# Mutating a minibinder against a cyanobacterial anti-sigma factor antagonist

The starting design is a helical minibinder of 89 residues, modelled with its first two helices against a mostly helical face of an anti-sigma factor antagonist from Cyanophyceae. Every structure and outcome here is computed, and none comes from a measurement.

Target sequence, possibly one domain of the protein: MSTHTVLVPTTRILSATSTTDILCWVNQSLDNGATELLLDLRNVMFMDSCGLGTLVVALTRVQAMGGTFALCSLGGQARMLLEETDTEQMFTIYSDRQMFEQRLAVA

Starting binder sequence: SMSLEEGKEALREFLKEYFKKFKKAIKFIVKEIKEKPDDEKAKRFLYEAIKELVEQYSKNPEALIKALKEFEGDLDELVEFVEEILKEI

On binder helix 1, Phe22, Ala25 and Phe28 meet largely nonpolar target side chains, Lys24 pairs with target Asp86, and Ile29 and Glu32 sit at target Ser49. On helix 2, Phe45 lies over target Gly53, Glu52 pairs with target Arg61, and Tyr57 reaches target Thr60. Each step mutates the current lead, the best design so far, and mutations always refer to the binder.

## Step 1: K21E/I29A

On helix 1, Lys21 grazes target Met90 and Ile29 rests against target Ser49. When K21E/I29A is introduced into the current lead, predicted binding declines. The variant has no reliable pose, so the cost could come from the charge reversal, the shorter side chain at 29, or both.

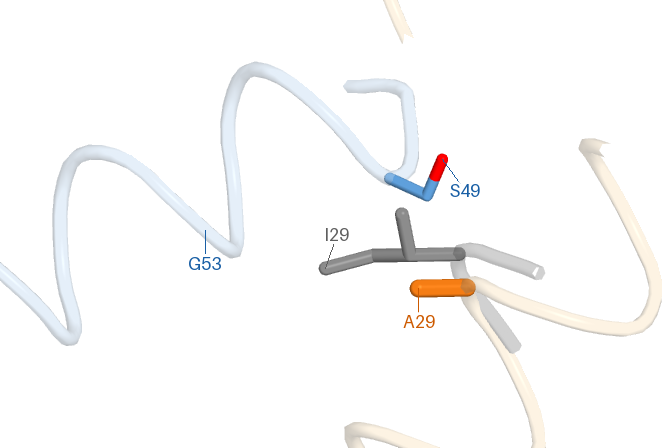
I29A near target Ser49 and Gly53, with the old side chain gray, the new one orange and target residues blue. Only one of the repeated predictions is pictured each time, with dashes for its possible hydrogen bonds; the text goes by what most predictions agree on, which may be fewer bonds.

## Step 2: K24L

Binder Lys24 lies against target Thr85 and Asp86, forming a salt bridge with the latter. Consider K24L, which tends to worsen modelled binding. Its contacts are uncertain, but leucine cannot pair with a carboxylate, so the missing charge is a likely cause.

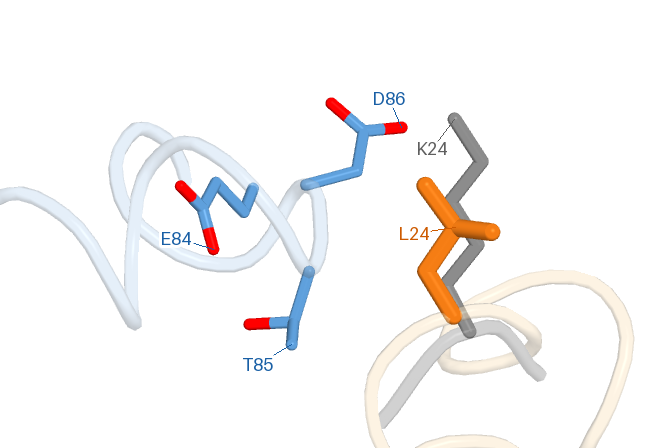
K24L beside target Glu84, Thr85 and Asp86.

## Step 3: F45N

Phe45, on helix 2, covers target Thr19, Cys50 and Gly53. Carrying F45N, the binder is predicted to interact more weakly than the current lead does. No dependable pose emerges. Glycine leaves a shallow spot on a helix that a flat ring can cover, and small, polar asparagine probably covers it poorly.

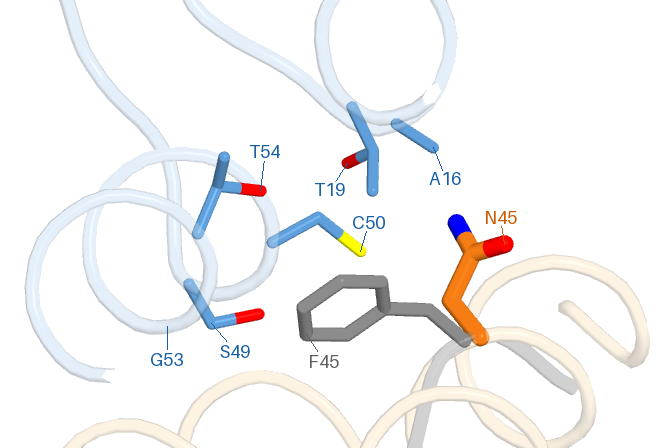
F45N laid onto the earlier pose, near target Thr19, Cys50 and Gly53.

## Step 4: E32Y/F45I

Binder Glu32 hydrogen-bonds to target Ser49, including its backbone, while binder Phe45 touches the neighbouring target Cys50. The complex with the E32Y/F45I variant is expected to be less tight than with the current lead. Its geometry is unresolved. Both a hydrogen-bonding carboxylate and the ring at 45 are gone, and either loss could matter.

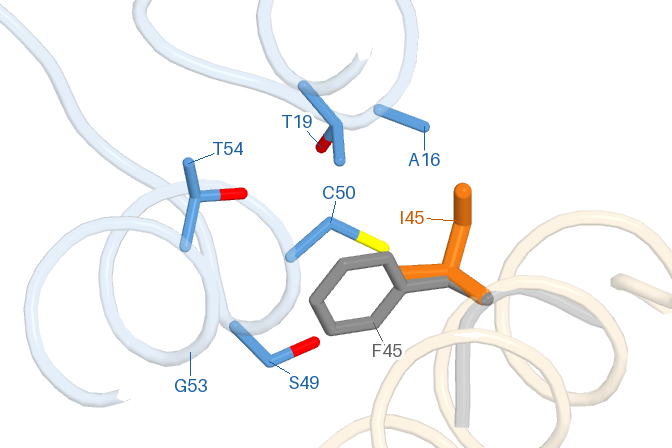
F45I overlaid on the earlier pose, with target Thr19, Cys50 and Thr54.

## Step 5: F45Y

This mutation adds a hydroxyl to the binder ring that covers target Thr19, Cys50 and Gly53. Once F45Y is in place, binding is expected to decrease relative to the current lead. The variant cannot be placed with confidence. Aromatic character alone seems insufficient, perhaps because the hydroxyl lacks room or a partner.

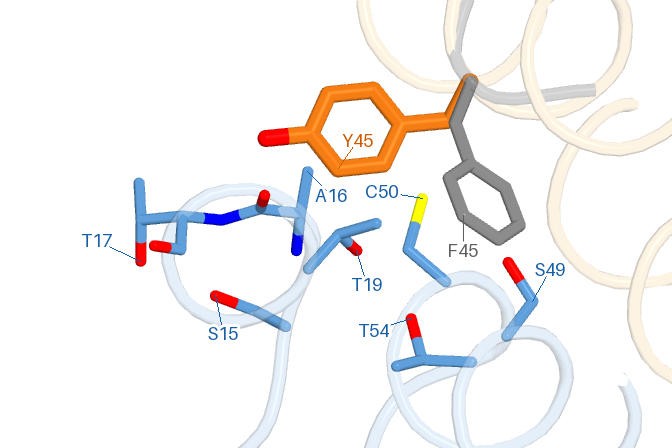
F45Y set onto the earlier pose, near target Ala16, Thr19 and Cys50.

## Step 6: K24I/E32T

Binder Lys24 and Glu32 make the polar links from helix 1 to target Asp86 and Ser49, respectively. When K24I/E32T enters the current lead, computed binding declines. There is no trustworthy pose to inspect, though isoleucine cannot keep the salt bridge and threonine may be too short to reach the serine.

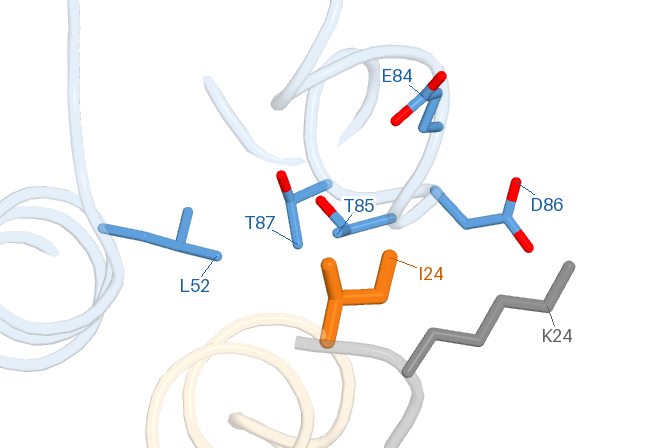
K24I laid onto the earlier pose, beside target Thr85 and Asp86.

## Step 7: K41W/A42M

On helix 2, Lys41 has no consistent target contact and Ala42 only brushes target Cys50. Consider K41W/A42M, which tends to leave predicted binding alone. Binder Trp41 now meets target Ala16, Thr19 and Cys50, and binder Met42 meets target Ser49 and Cys50. However, binder Phe45 loses its contact with that cysteine, so the new packing may partly displace the old. The pair is not kept.

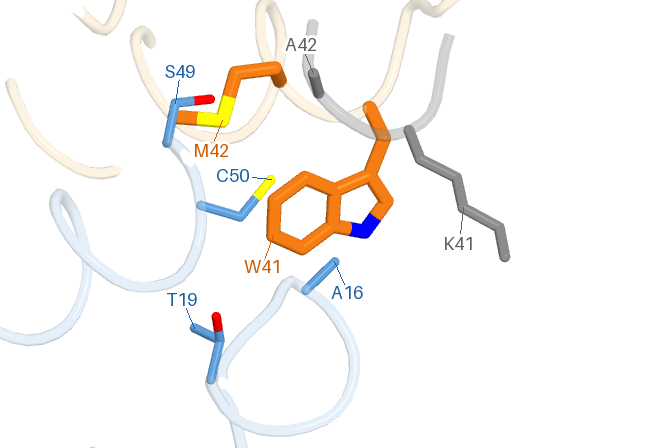
K41W/A42M with target Ala16, Thr19, Ser49 and Cys50.

## Step 8: K24R/Y57F

Binder Lys24 pairs with target Asp86, while binder Tyr57 touches target Thr60 and Ala64 and hydrogen-bonds to the threonine's backbone. Carrying K24R/Y57F, the binder roughly matches the current lead in predicted strength, and is set aside. Arginine may preserve the charge pair and the hydroxyl may be dispensable, but the pose is too uncertain to confirm either idea.

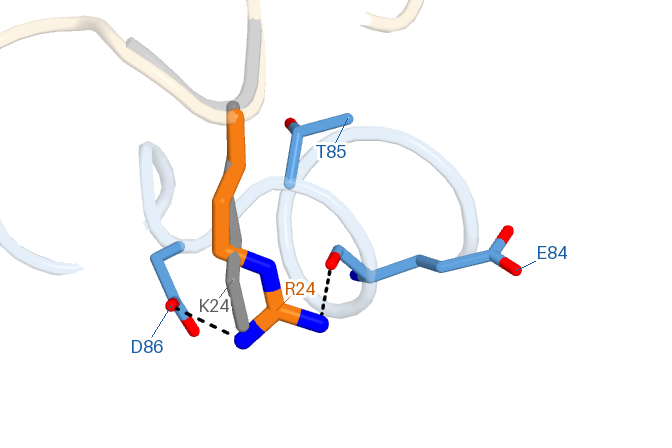
K24R next to target Glu84, Thr85 and Asp86.

## Step 9: F28I/E32Y

Phe28, on helix 1, sits against target Ser49, Leu81 and Thr85, and Glu32, one turn along, hydrogen-bonds to the same serine. The F28I/E32Y complex is modelled as less tight than that of the current lead. No clear pose is found. Reduced packing and lost hydrogen bonds are both plausible causes, and this pair cannot separate them.

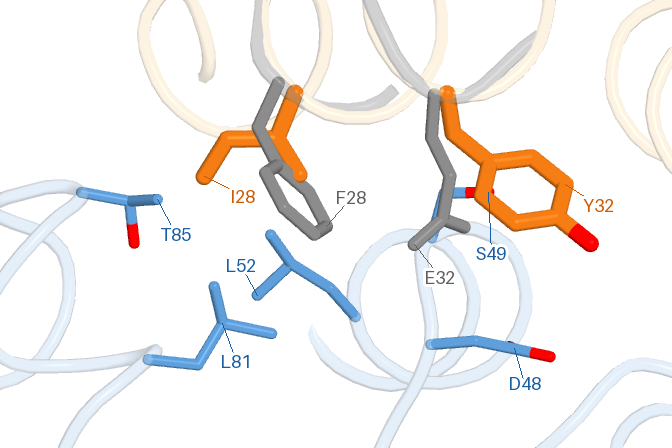
F28I/E32Y overlaid on the earlier pose, near target Ser49, Leu81 and Thr85.

## Step 10: A49Q

Ala49, on binder helix 2, is only just within reach of target Val57. With A49Q, binding is expected to stay level with the current lead. Glutamine makes fuller contact with the valine, but a polar amide probably gains little beside a nonpolar side chain. Alanine stays.

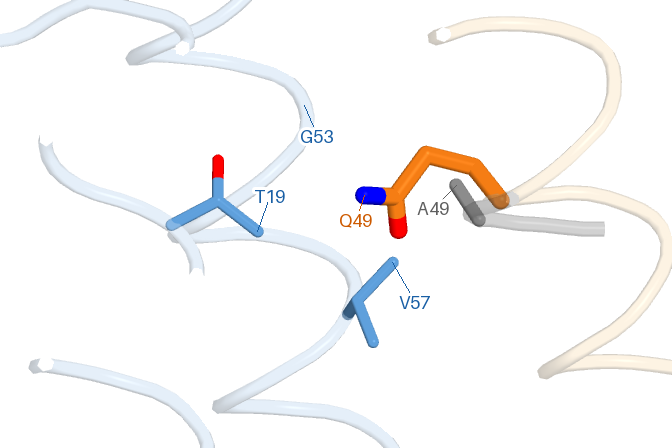
A49Q with target Thr19, Gly53 and Val57.

## Step 11: Y57H

Binder Tyr57, which contacts target Ala64 and hydrogen-bonds to the backbone of target Thr60, now changes alone. When Y57H is introduced, predicted binding holds steady, and the lead is unchanged. Histidine still touches the threonine but loses the hydrogen bond and the alanine contact, suggesting that neither contributes much.

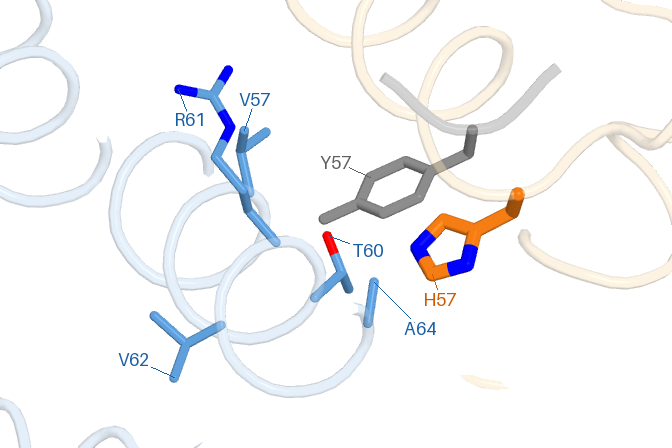
Y57H near target Thr60, Arg61 and Ala64.

## Step 12: F22H

Phe22, on helix 1, rests on target Val56 and Met90. Consider F22H, which tends to weaken computed binding. Its placement is unreliable, but a smaller, more polar ring is probably a poor match for these hydrophobic partners.

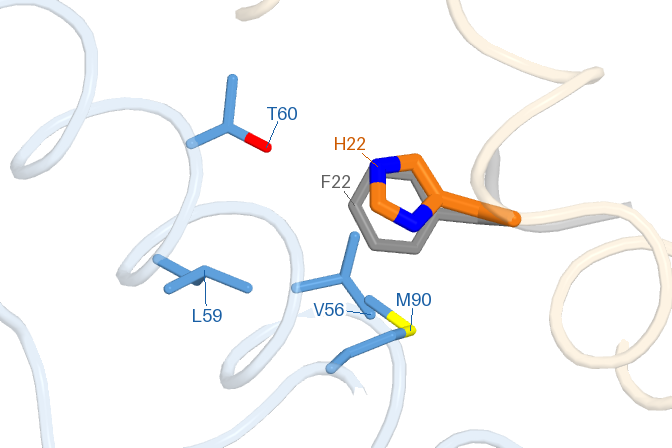
F22H among target Val56, Leu59 and Met90.

## Step 13: F22N/L53Y

This step replaces binder Phe22, the partner of target Val56 and Met90, along with binder Leu53, which has no persistent target contact. Carrying F22N/L53Y, the binder forms a weaker predicted interaction than the current lead. The new contacts cannot be assigned. A polar residue at 22 may again be responsible, although the bulky tyrosine could contribute.

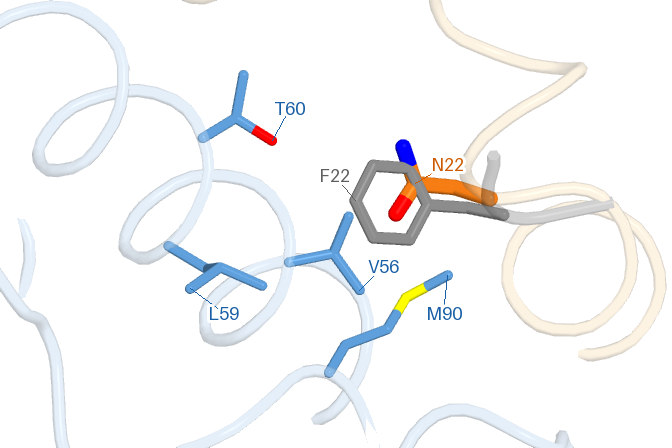
F22N set onto the earlier pose, near target Val56, Leu59 and Met90.

## Step 14: Q56T/Y57L

On helix 2, Gln56 skims target Arg61, and Tyr57 contacts target Thr60 and Ala64. The Q56T/Y57L variant is predicted to bind far more tightly than the current lead, and it replaces the starting design.

Binder Thr56 now sits against target Arg61, while binder Leu57 touches target Thr60 without the backbone hydrogen bond. Smaller side chains may let the helix settle more snugly: in this lead, binder Leu53 also meets target Val57 and Thr60, and binder Tyr18 engages that threonine. Neither mutation is tested alone, so the gain belongs to the pair.

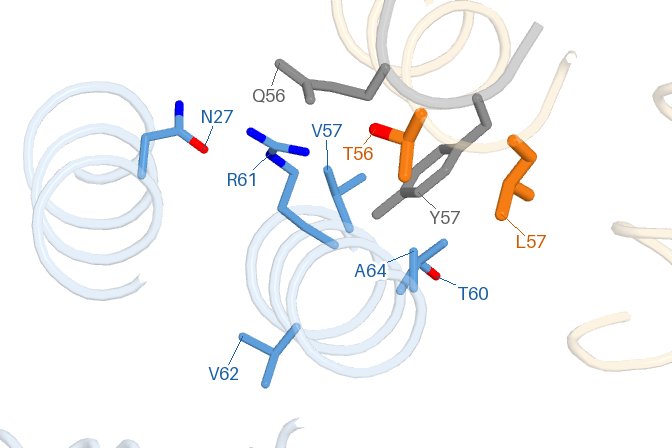
Q56T/Y57L with target Val57, Thr60, Arg61 and Ala64.

## Step 15: Y18F/D38G

Tyr18, on helix 1, touches and hydrogen-bonds to target Thr60, while Asp38 lies in a binder loop without steady target contact. Once Y18F/D38G is made, binding is expected to stay level with the current lead. Binder Phe18 contacts target Val56 instead, and Gly38 gains no partner. Nonpolar packing may offset the lost hydrogen bond. Neither mutation is retained.

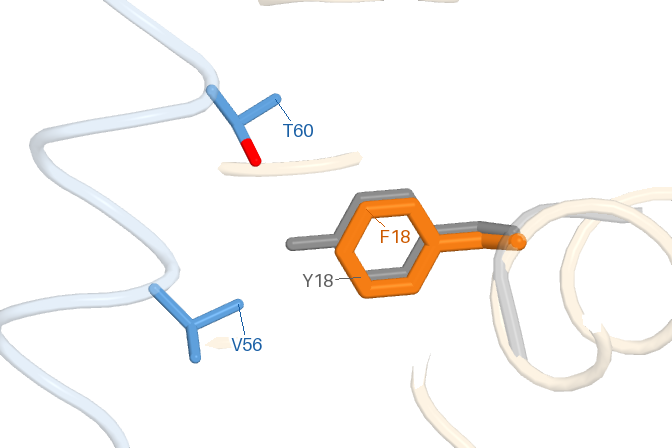
Y18F beside target Val56 and Thr60.

## Step 16: E52V/T56D

Binder Glu52 touches target Val57 and forms a salt bridge with target Arg61, which binder Thr56 also contacts. When E52V/T56D is introduced into the current lead, predicted binding declines sharply. Binder Val52 keeps the valine contact, and binder Asp56 takes over the salt bridge. Moving the charge one turn evidently does not compensate. The original geometry may matter, or aspartate may suit the helix and its packing less well than threonine.

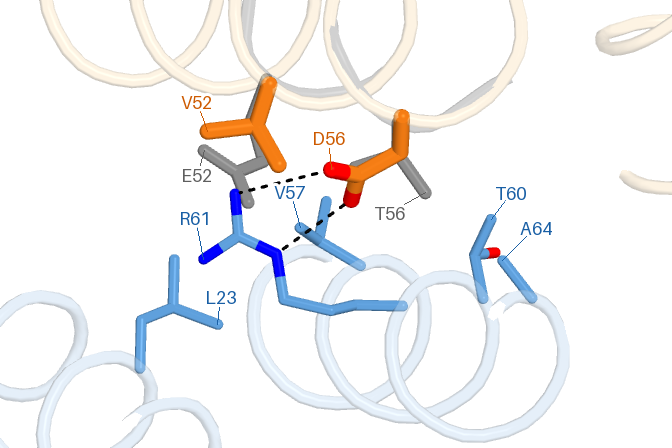
E52V/T56D near target Val57, Thr60 and Arg61.

## Step 17: L53I

Binder Leu53 lies against target Val57 and Thr60 in the current lead. Consider L53I, which tends to improve predicted binding and is carried forward. Isoleucine keeps only the valine contact, so the contacts alone do not explain the gain. Branching nearer the backbone may give a closer fit.

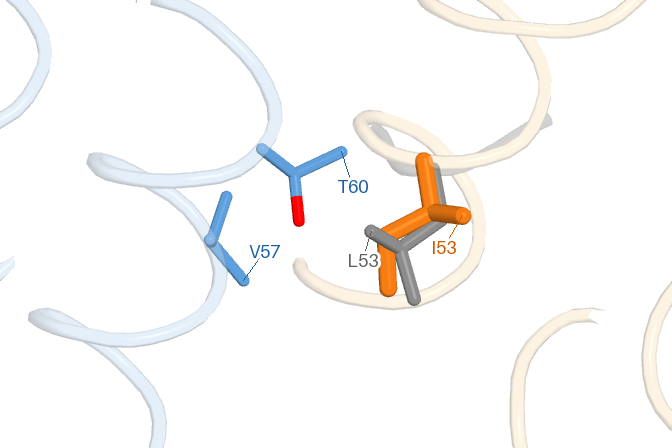
L53I with target Val57 and Thr60.

## Step 18: E55K

Glu55, on helix 2, has no regular partner on the target. Carrying E55K, the binder matches the current lead in modelled strength, and the mutation is dropped. Lysine finds no partner either, which probably explains the tolerance. Binder Glu52 loses its contact with target Val57 at no apparent cost.

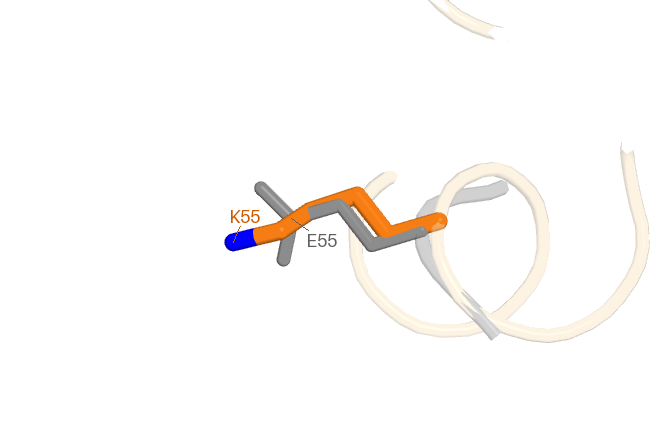
E55K, with no target residue close enough to be drawn.

## Step 19: M2L/E77K

Neither Met2, in a binder loop, nor Glu77, on binder helix 4, makes lasting contact with the target. The M2L/E77K complex is predicted to be about as tight as that of the current lead, which stays. Both new side chains remain away from the interface, presumably too far to matter.

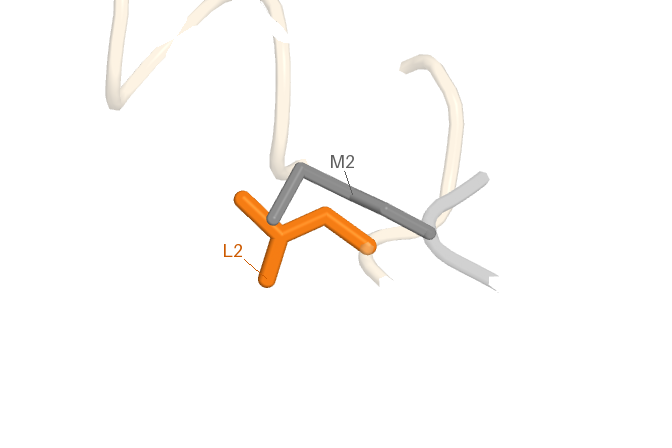
M2L, with no target residue near enough to show.

## The resulting design

The best design is Q56T/Y57L with L53I added, and it is predicted to bind far better than the start, with a confidently modelled interface.

Final binder sequence: SMSLEEGKEALREFLKEYFKKFKKAIKFIVKEIKEKPDDEKAKRFLYEAIKEIVETLSKNPEALIKALKEFEGDLDELVEFVEEILKEI

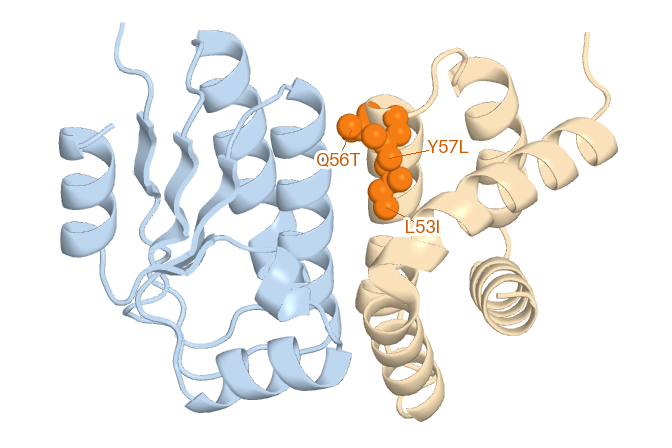
The final complex, with the target pale blue, the binder pale orange and the side chains that differ from the start as orange spheres.

## What this target wants from a binder

The predictions favor phenylalanine at binder position 22, against target Val56, Leu59 and Met90, and at 45, over target Thr19, Cys50, Gly53 and Thr54. They also favor a positive charge at binder 24, facing target Asp86. Binder Phe28, Ile29 and Glu32 surround target Ser49 and appear worth keeping, although each is changed only alongside another mutation.

Opposite target Val57, Thr60 and Arg61, the favored arrangement is binder Glu52 for the salt bridge, with compact Ile53, Thr56 and Leu57 for packing. Binder Tyr18 adds a hydrogen bond to target Thr60, though phenylalanine seems tolerated there.

The predictions argue against polar residues at binder 22 or 45, including even tyrosine at 45, against aliphatic residues at 24, and against moving the acid from 52 to 56. Extra bulk at 41, 42 or 49 and the changes tried away from the interface bring no predicted benefit. On this surface, fit appears to count for more than added contact.